An antibody Fv against this site on the pentapeptide repeat-containing protein of Spiroplasma citri faces a mixed chemical problem. A strand with exposed backbone groups runs into a helix bearing both charged and aliphatic side chains, so covering the nonpolar surface also means replacing the water around polar groups. All structures and outcomes here are computational predictions, untested by experiment.

Target sequence: MDLEDADLRDAKLQGTDLSFVDLQGTYLRWANLSFANLRDAKLQEAKLQDVEITRQQLDQLTVIEEEL

Starting Fv: VH: QVQLLESGGKLVKPGGSLRLSCAASGFTFSDYGMIWIRQAPGKGLEWISYISLSGDSTIYADSLMGRFTISRDNAKNSLYLQMNSLRTEDTAVYYCAREPVFSLGPPPTVKDFYHWGQGTLVTVSS VL: DIVMTQSPLSLPVTPGEPASISCRSSQSLLLSNGYNLLEWYLQKPGQSPQLLIYLASNRNSGVPDRFSGSGSGTDFTLKISRVEAEDAGVYYCMQALEYPYTFGGGTKVEIK

Computed backbone of the complex, before any changes:
């Protein structure tokens, strides 16, 4: 599934299967990704500020180094 | 306010069975993974089981495999622990807890922290 | 399983004095992004545990600033700069890197 550059701000995606999804450049600010399966998802340049996650997802989701 | 209330703890003979309940309120129960943790009298804390939002995925501490079953009923906002073949070593206060959620940002912050119930005492004795 | 080792087991402290608790893990808790999946809890008598520190060094909301966490990798420390009577209880470290989550054996802080 290809969601590159999509607008998913505030999306309720908790517990969903997003494995192998192309999320490059996706607008995800305030989305709920907690408990979602993000295995091998592409997250380069995704806008992840204030995204809700679990502890287990911290290793998968690199902190964004862009200026905010 | 987030509340978790465990119930069902009592005295049970070795080899017996017991079902614990955890009633949840103050949050959308179906949006969170849930956990059971126990503490034997005078001892430390032991994580024992996890269940996913829908109940489709479960994880158990290896030492408890096969004897305990975690389940949930999202319509009733309730978490359960079915304990079978109880041993004296299972004597403990049992806590239910909500898996925490973080808000990702530099730095990550706890949005919905580990919230624990007050516990229910299970005593396994002859 | 990751083994968590706390010291000391018992820590009598005079009110107003500092306290320091050590926690060591059998494996590194450091993530590639620089965060450590280490938490500190306080269990006051008759109560359930309450979160003090997450990610090794971040205070939970409502936790006084006299509590501080430090360390990285395998060695972690909780410090209380000036112990107060309400700080009495058992302190636990916990690793949250992998299931099963495991706790240190606890440090009982007693007010003399």
């Amino acid at each position: 599934m290809d969601l590159e550059d999509a607008d998913l701000r505030d999306a309720k995606l908790q517990g969903t299967d997003l494995s192998f999804v192309d999320l490059q450049g996706t607008y995800l600010r305030w989305a709920n990704l907690s408990f979602a399966n993000l295995r091998d998802a592409k997250l380069q340049e995704a806008k992840l500020q204030d995204v809700e996650i679990t502890r287990q997802q911290l290793d998968q989701l690199t902190v964004i180094e862009e200026e905010l | 306010q987030v509340q978790l209330l465990e119930s069902g703890g009592k005295l049970v003979k070795p080899g017996g069975s017991l079902r614990l309940s955890c009633a949840a309120s103050g949050f959308t129960f179906s949006d969170y993974g849930m956990i059971w943790i126990r503490q034997a009298p005078g001892k430390g804390l032991e994580w024992i089981s996890y269940i996913s939002l829908s109940g489709d995925s479960t994880i158990y501490a290896d030492s408890l495999m096969g004897r305990f079953t975690i389940s949930r009923d999202n319509a009733k906002n309730s978490l359960y622990l079915q304990m079978n073949s109880l041993r004296t070593e299972d004597t403990a206060v049992y806590y239910c807890a909500r898996e925490p959620v973080f808000s990702l940002g530099p730095p990550p912050t706890v949005k919905d922290f580990y919230h624990w119930g007050q516990g229910t005492l299970v005593t396994v004795s002859s | 399983d990751i083994v968590m080792t706390q010291s000391p087991l018992s820590l009598p402290v005079t009110p107003g004095e500092p306290a320091s608790i050590s926690c060591r893990s059998s494996q590194s808790l450091l993530l590639s992004n620089g965060y450590n999946l280490l938490e500190w809890y306080l269990q006051k008598p008759g109560q359930s545990p309450q979160l003090l520190i997450y990610l090794a060094s971040n205070r939970n909301s409502g936790v006084p600033d006299r509590f501080s966490g430090s360390g990285s990798g395998t060695d972690f420390t909780l410090k209380i700069s000036r112990v107060e009577a309400e700080d009495a209880g058992v302190y636990y470290c916990m690793q949250a890197l992998e299931y099963p989550y495991t706790f240190g054996g606890g440090t009982k802080v007693e007010i003399k």

Numbering is sequential along each chain and follows no antibody scheme. Binder residues are marked VH or VL. Each candidate is made from and compared with the reference, the best design up to that point.

## Candidate 1: VL L55I

VL L55, in CDR-L2, grazes target L58. With isoleucine, predicted affinity is essentially unchanged, and the starting Fv remains the reference. The isomer keeps the same marginal contact, as might be expected of so conservative a mutation, while VL Y35 comes to rest against target L58.

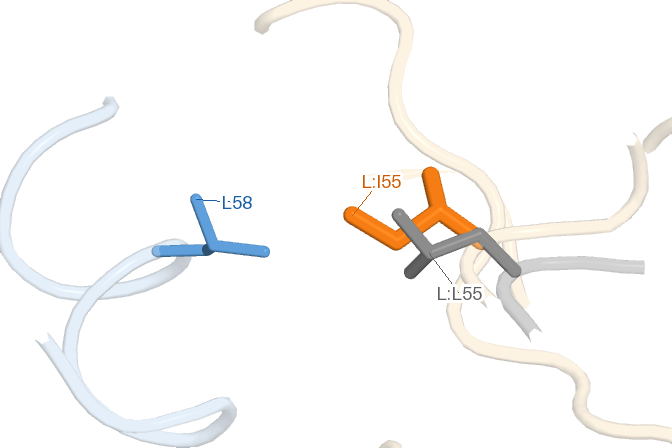
VL L55I beside target L58, with the old side chain in gray, the new one in orange and the target in blue. In every panel, a dashed line is a polar contact in that particular model; a bond that most other predictions lack is treated as absent in the text.

## Candidate 2: VH S54D

VH S54, in CDR-H2, has no persistent contact with the target. The aspartate candidate scores level with the reference and is not kept. Nearby, VH L53 reaches target G15, and VL Y101 gains a hydrogen bond to target R55, but the new carboxylate finds no partner, which probably explains its neutrality.

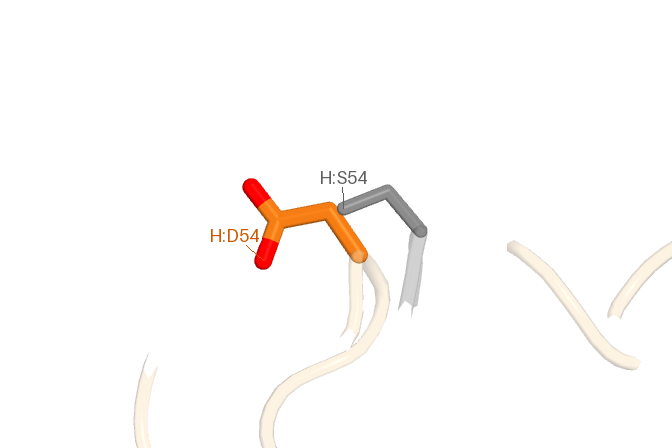
VH S54D, with no target residue near enough to be drawn.

## Candidate 3: VH Y50H

VH Y50, in CDR-H2, brushes target F35. Histidine leaves predicted affinity about where it was, and the reference stands. The smaller ring makes no stable target contact, suggesting that the original one contributes little.

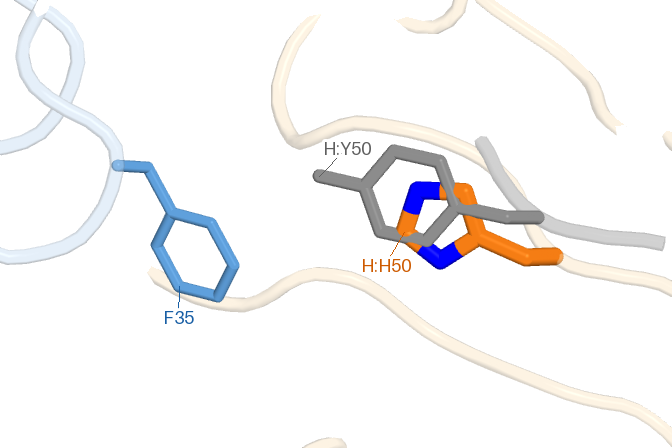
VH Y50H with target F35.

## Candidate 4: VH E99Y

VH E99, in CDR-H3, lies against target F35 and forms a salt bridge with target R55. The tyrosine candidate is a poorer predicted binder and is discarded. Its pose is too uncertain for contacts to be assigned. Loss of the negative charge facing the arginine is a likely cause, although added bulk may also matter.

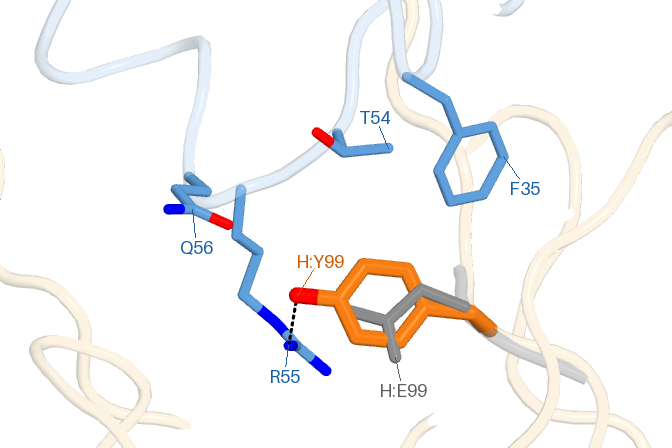
VH E99Y with target F35, T54, R55 and Q56.

## Candidate 5: VH Y32V

VH Y32, in CDR-H1, makes only glancing contact with target F35. The valine candidate is comparable by the score and is not adopted. It cannot be placed reliably on the target, so the tie is weak evidence that the ring is dispensable.

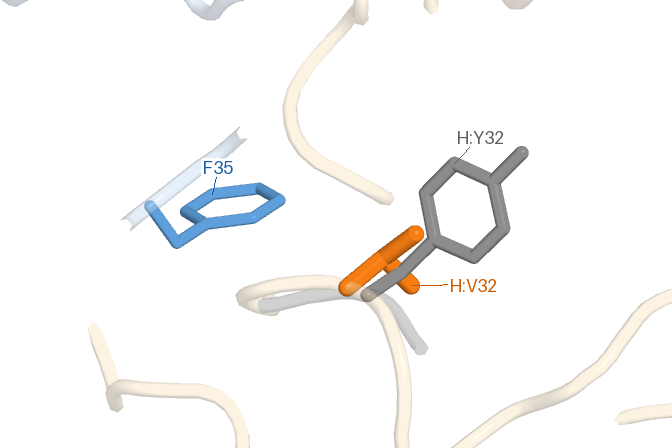
VH Y32V with target F35.

## Candidate 6: VH V101W + VL L97H

VH V101, in CDR-H3, sits against target S34 and E52, while VL L97, in CDR-L3, just reaches target Q56. Predicted affinity falls, and neither mutation is retained. No dependable pose emerges. Tryptophan may be too large for the space that valine occupies, but its effect cannot be separated from that of the histidine.

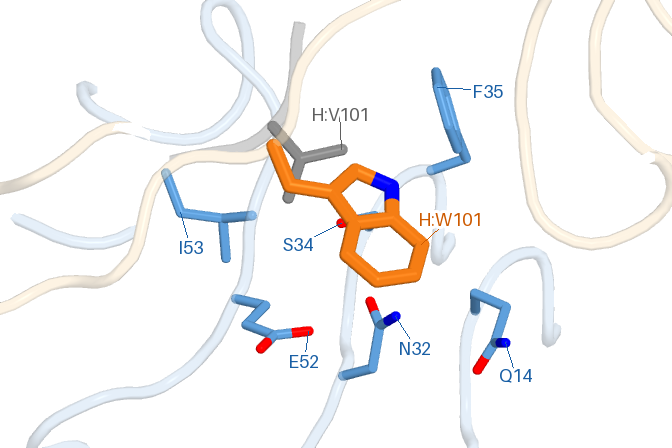
VH V101W with target Q14, N32, S34, F35, E52 and I53.

## Candidate 7: VH G33Q

VH G33, in CDR-H1, lies at the edge of contact with target F35. With glutamine, predicted affinity holds steady, and the reference is unchanged. The added side chain does lean on the phenylalanine, but the cost of partly burying a polar amide may offset that gain.

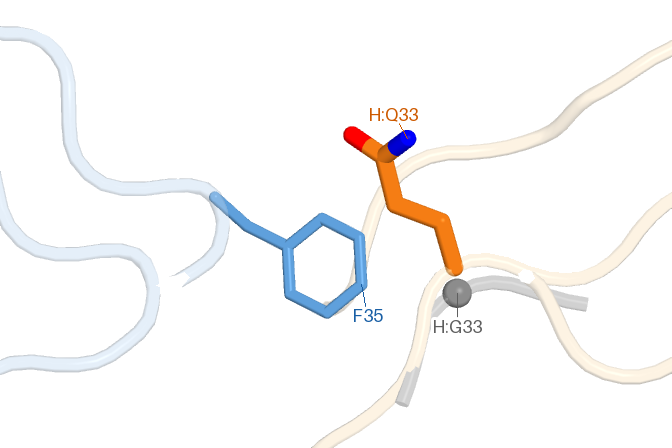
VH G33Q with target F35.

## Candidate 8: VL Y101N

VL Y101, in CDR-L3, flanks target R55 and hydrogen-bonds to target Q56. The asparagine candidate scores about the same as the reference and is set aside. Only a faint contact with target R55 survives, and the contacts do not explain why the loss is tolerated.

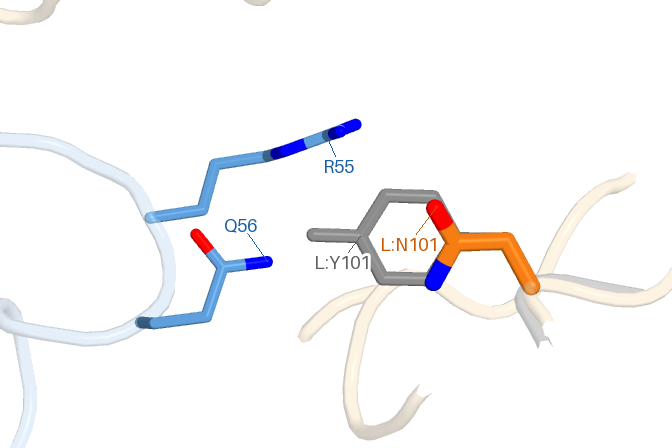
VL Y101N with target R55 and Q56.

## Candidate 9: VH P106K

VH P106, in CDR-H3, does not consistently touch the target. With lysine, predicted affinity rises, and this candidate becomes the reference. VH K106 lies against target E65, VH Y32 closes on target F35, and VL Y35 meets target L58. An unfavorable approach between VH D112 and target E52 also disappears. A positive charge plausibly suits this acidic stretch, although no salt bridge is seen, and removing proline may let the loop settle differently.

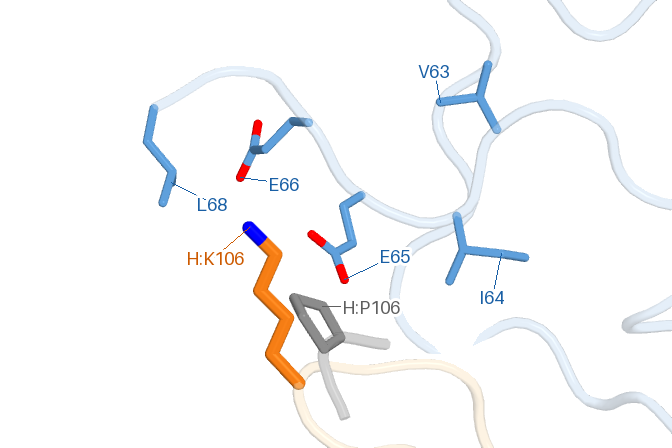
VH P106K with target V63, I64, E65, E66 and L68.

## Candidate 10: VH F102L + VH F113D

Both positions belong to CDR-H3. VH F102 shares a backbone hydrogen bond with target I53 and rests on target R55, whereas VH F113 has no lasting target contact. The candidate is superior by the score, and both mutations enter the reference. VH L102 preserves those interactions and also packs against target I53. VH D113 remains out of contact, and VL Y101 loses its packing with target R55. Leucine may fit the strand more closely, or aspartate may alter the loop's shape, but neither is tested alone.

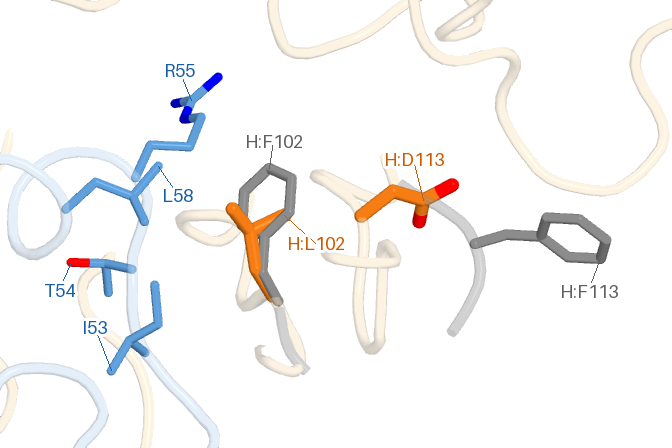
VH F102L + VH F113D with target I53, T54, R55 and L58.

## Candidate 11: VH L53M

VH L53, in CDR-H2, contacts target Q14 and F35. The methionine candidate is an equivalent predicted binder and is not carried forward. It keeps both contacts and extends to target G15, while VL Y35 reaches target E65. Either nonpolar side chain seems adequate for this patch.

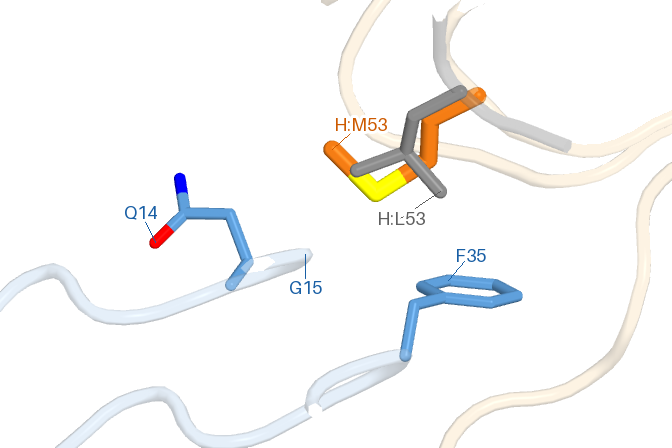
VH L53M with target Q14, G15 and F35.

## Candidate 12: VH E99R + VL L37M

VH E99 contacts target F35 and pairs with the charge of target R55, while VL L37, in CDR-L1, now only skims target R55 and L58. Predicted affinity decreases sharply, and the pair is rejected. No trustworthy pose is available. The charge reversal would replace a salt bridge with repulsion between arginines, an interpretation consistent with VH E99Y, though the methionine may contribute.

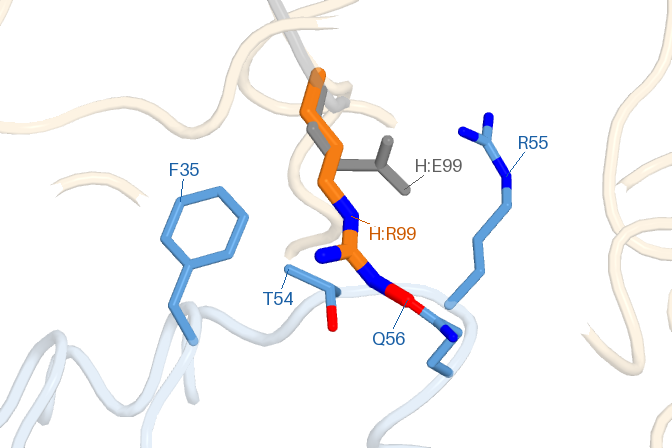
VH E99R with target F35, T54, R55 and Q56.

## Candidate 13: VH S103T

VH S103, in CDR-H3, lightly touches target D50, V51 and E52. The threonine candidate scores above the reference and replaces it. VH T103 packs against target D50, and VL Y101 regains its contact with target R55, although VH Y114 loses a hydrogen bond to that arginine. Threonine adds a methyl group and favors an extended backbone, which probably suits a position between two residues bonded to the target strand.

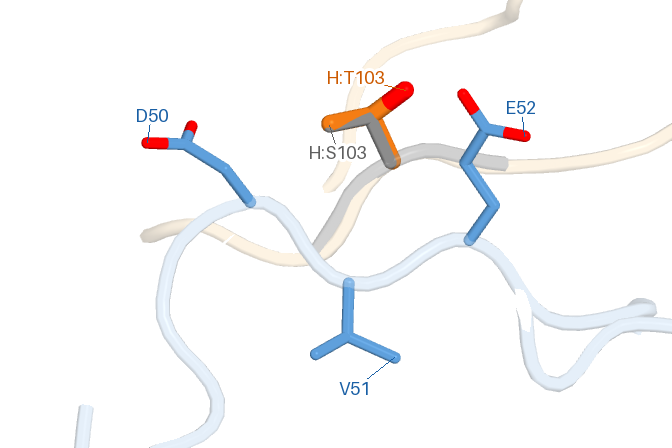
VH S103T with target D50, V51 and E52.

## Candidate 14: VH Y114F

VH Y114, in CDR-H3, has only marginal contact with target R55 in the current reference. Removing its hydroxyl makes no appreciable difference to predicted affinity, so tyrosine stays. Phenylalanine is equally peripheral, suggesting that the hydroxyl matters little in this background. Elsewhere, VH L102 stops packing against target I53, and VH K106 loses a hydrogen bond to the backbone of target L68.

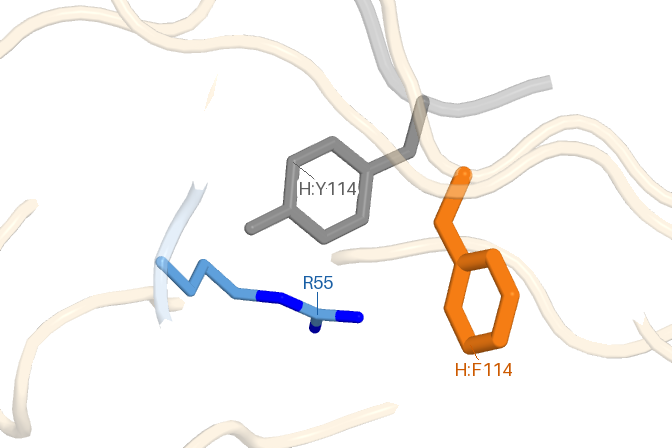
VH Y114F with target R55.

## Candidate 15: VH P100L

VH P100, in CDR-H3, rests against target R55. With leucine, predicted affinity increases, and the candidate becomes the reference. VH L100 keeps that contact and adds a hydrogen bond between its own backbone and the arginine's. Proline lacks an amide hydrogen, so the benefit may owe more to restoring this donor than to the leucine side chain. In addition, VH E99 reaches target T54, VH L102 meets target L58, and VH Y114 again hydrogen-bonds to target R55. Packing is lost between VH V101 and target E52, and between VL N33 and target E65.

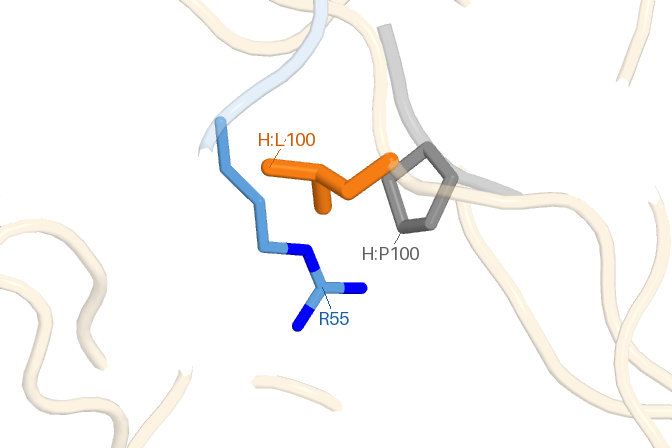
VH P100L with target R55.

## The resulting design

Candidate 15 is the best overall, carrying VH P100L + F102L + S103T + P106K + F113D, all in CDR-H3. It scores far above the starting Fv, and its interface is predicted with moderate confidence.

Final Fv: VH: QVQLLESGGKLVKPGGSLRLSCAASGFTFSDYGMIWIRQAPGKGLEWISYISLSGDSTIYADSLMGRFTISRDNAKNSLYLQMNSLRTEDTAVYYCARELVLTLGKPPTVKDDYHWGQGTLVTVSS VL: DIVMTQSPLSLPVTPGEPASISCRSSQSLLLSNGYNLLEWYLQKPGQSPQLLIYLASNRNSGVPDRFSGSGSGTDFTLKISRVEAEDAGVYYCMQALEYPYTFGGGTKVEIK

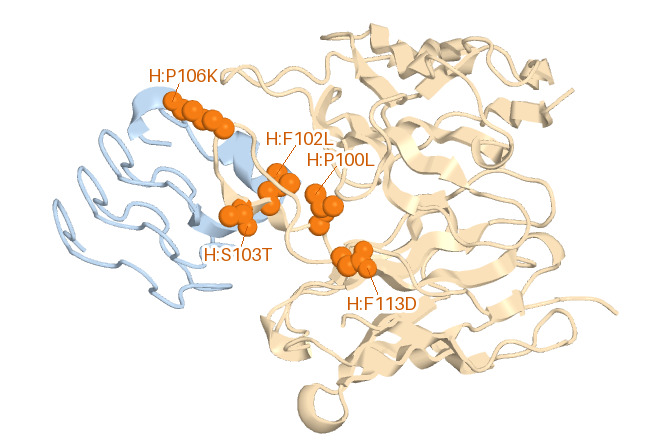
The whole final complex, with the target in pale blue, the binder in pale orange and side chains that differ from the start as orange spheres.

The predictions favor a CDR-H3 that pairs its backbone with the target's: VH L100 with target R55, VH L102 with target I53, and VH L104 with target D50 and V51. This segment appears to suit moderately sized aliphatic side chains, with threonine at VH 103 and an available backbone amide at VH 100. Lysine is preferred to proline at VH 106, where it finally rests against target L68.

The predictions also favor complementary charges, with VH E99 and VL E39 bridging to target R55 and VH K111 to target E52, although only VH 99 is probed by mutation. Nonpolar and aromatic residues complete the interface, VH Y32 and L53 covering target F35, and VL L31, Y35 and L55 covering target L58. The single mutations tried outside CDR-H3 bring no predicted gain. The features to avoid are loss of the acid at VH 99, proline at VH 100 and, less certainly, a bulky residue at VH 101.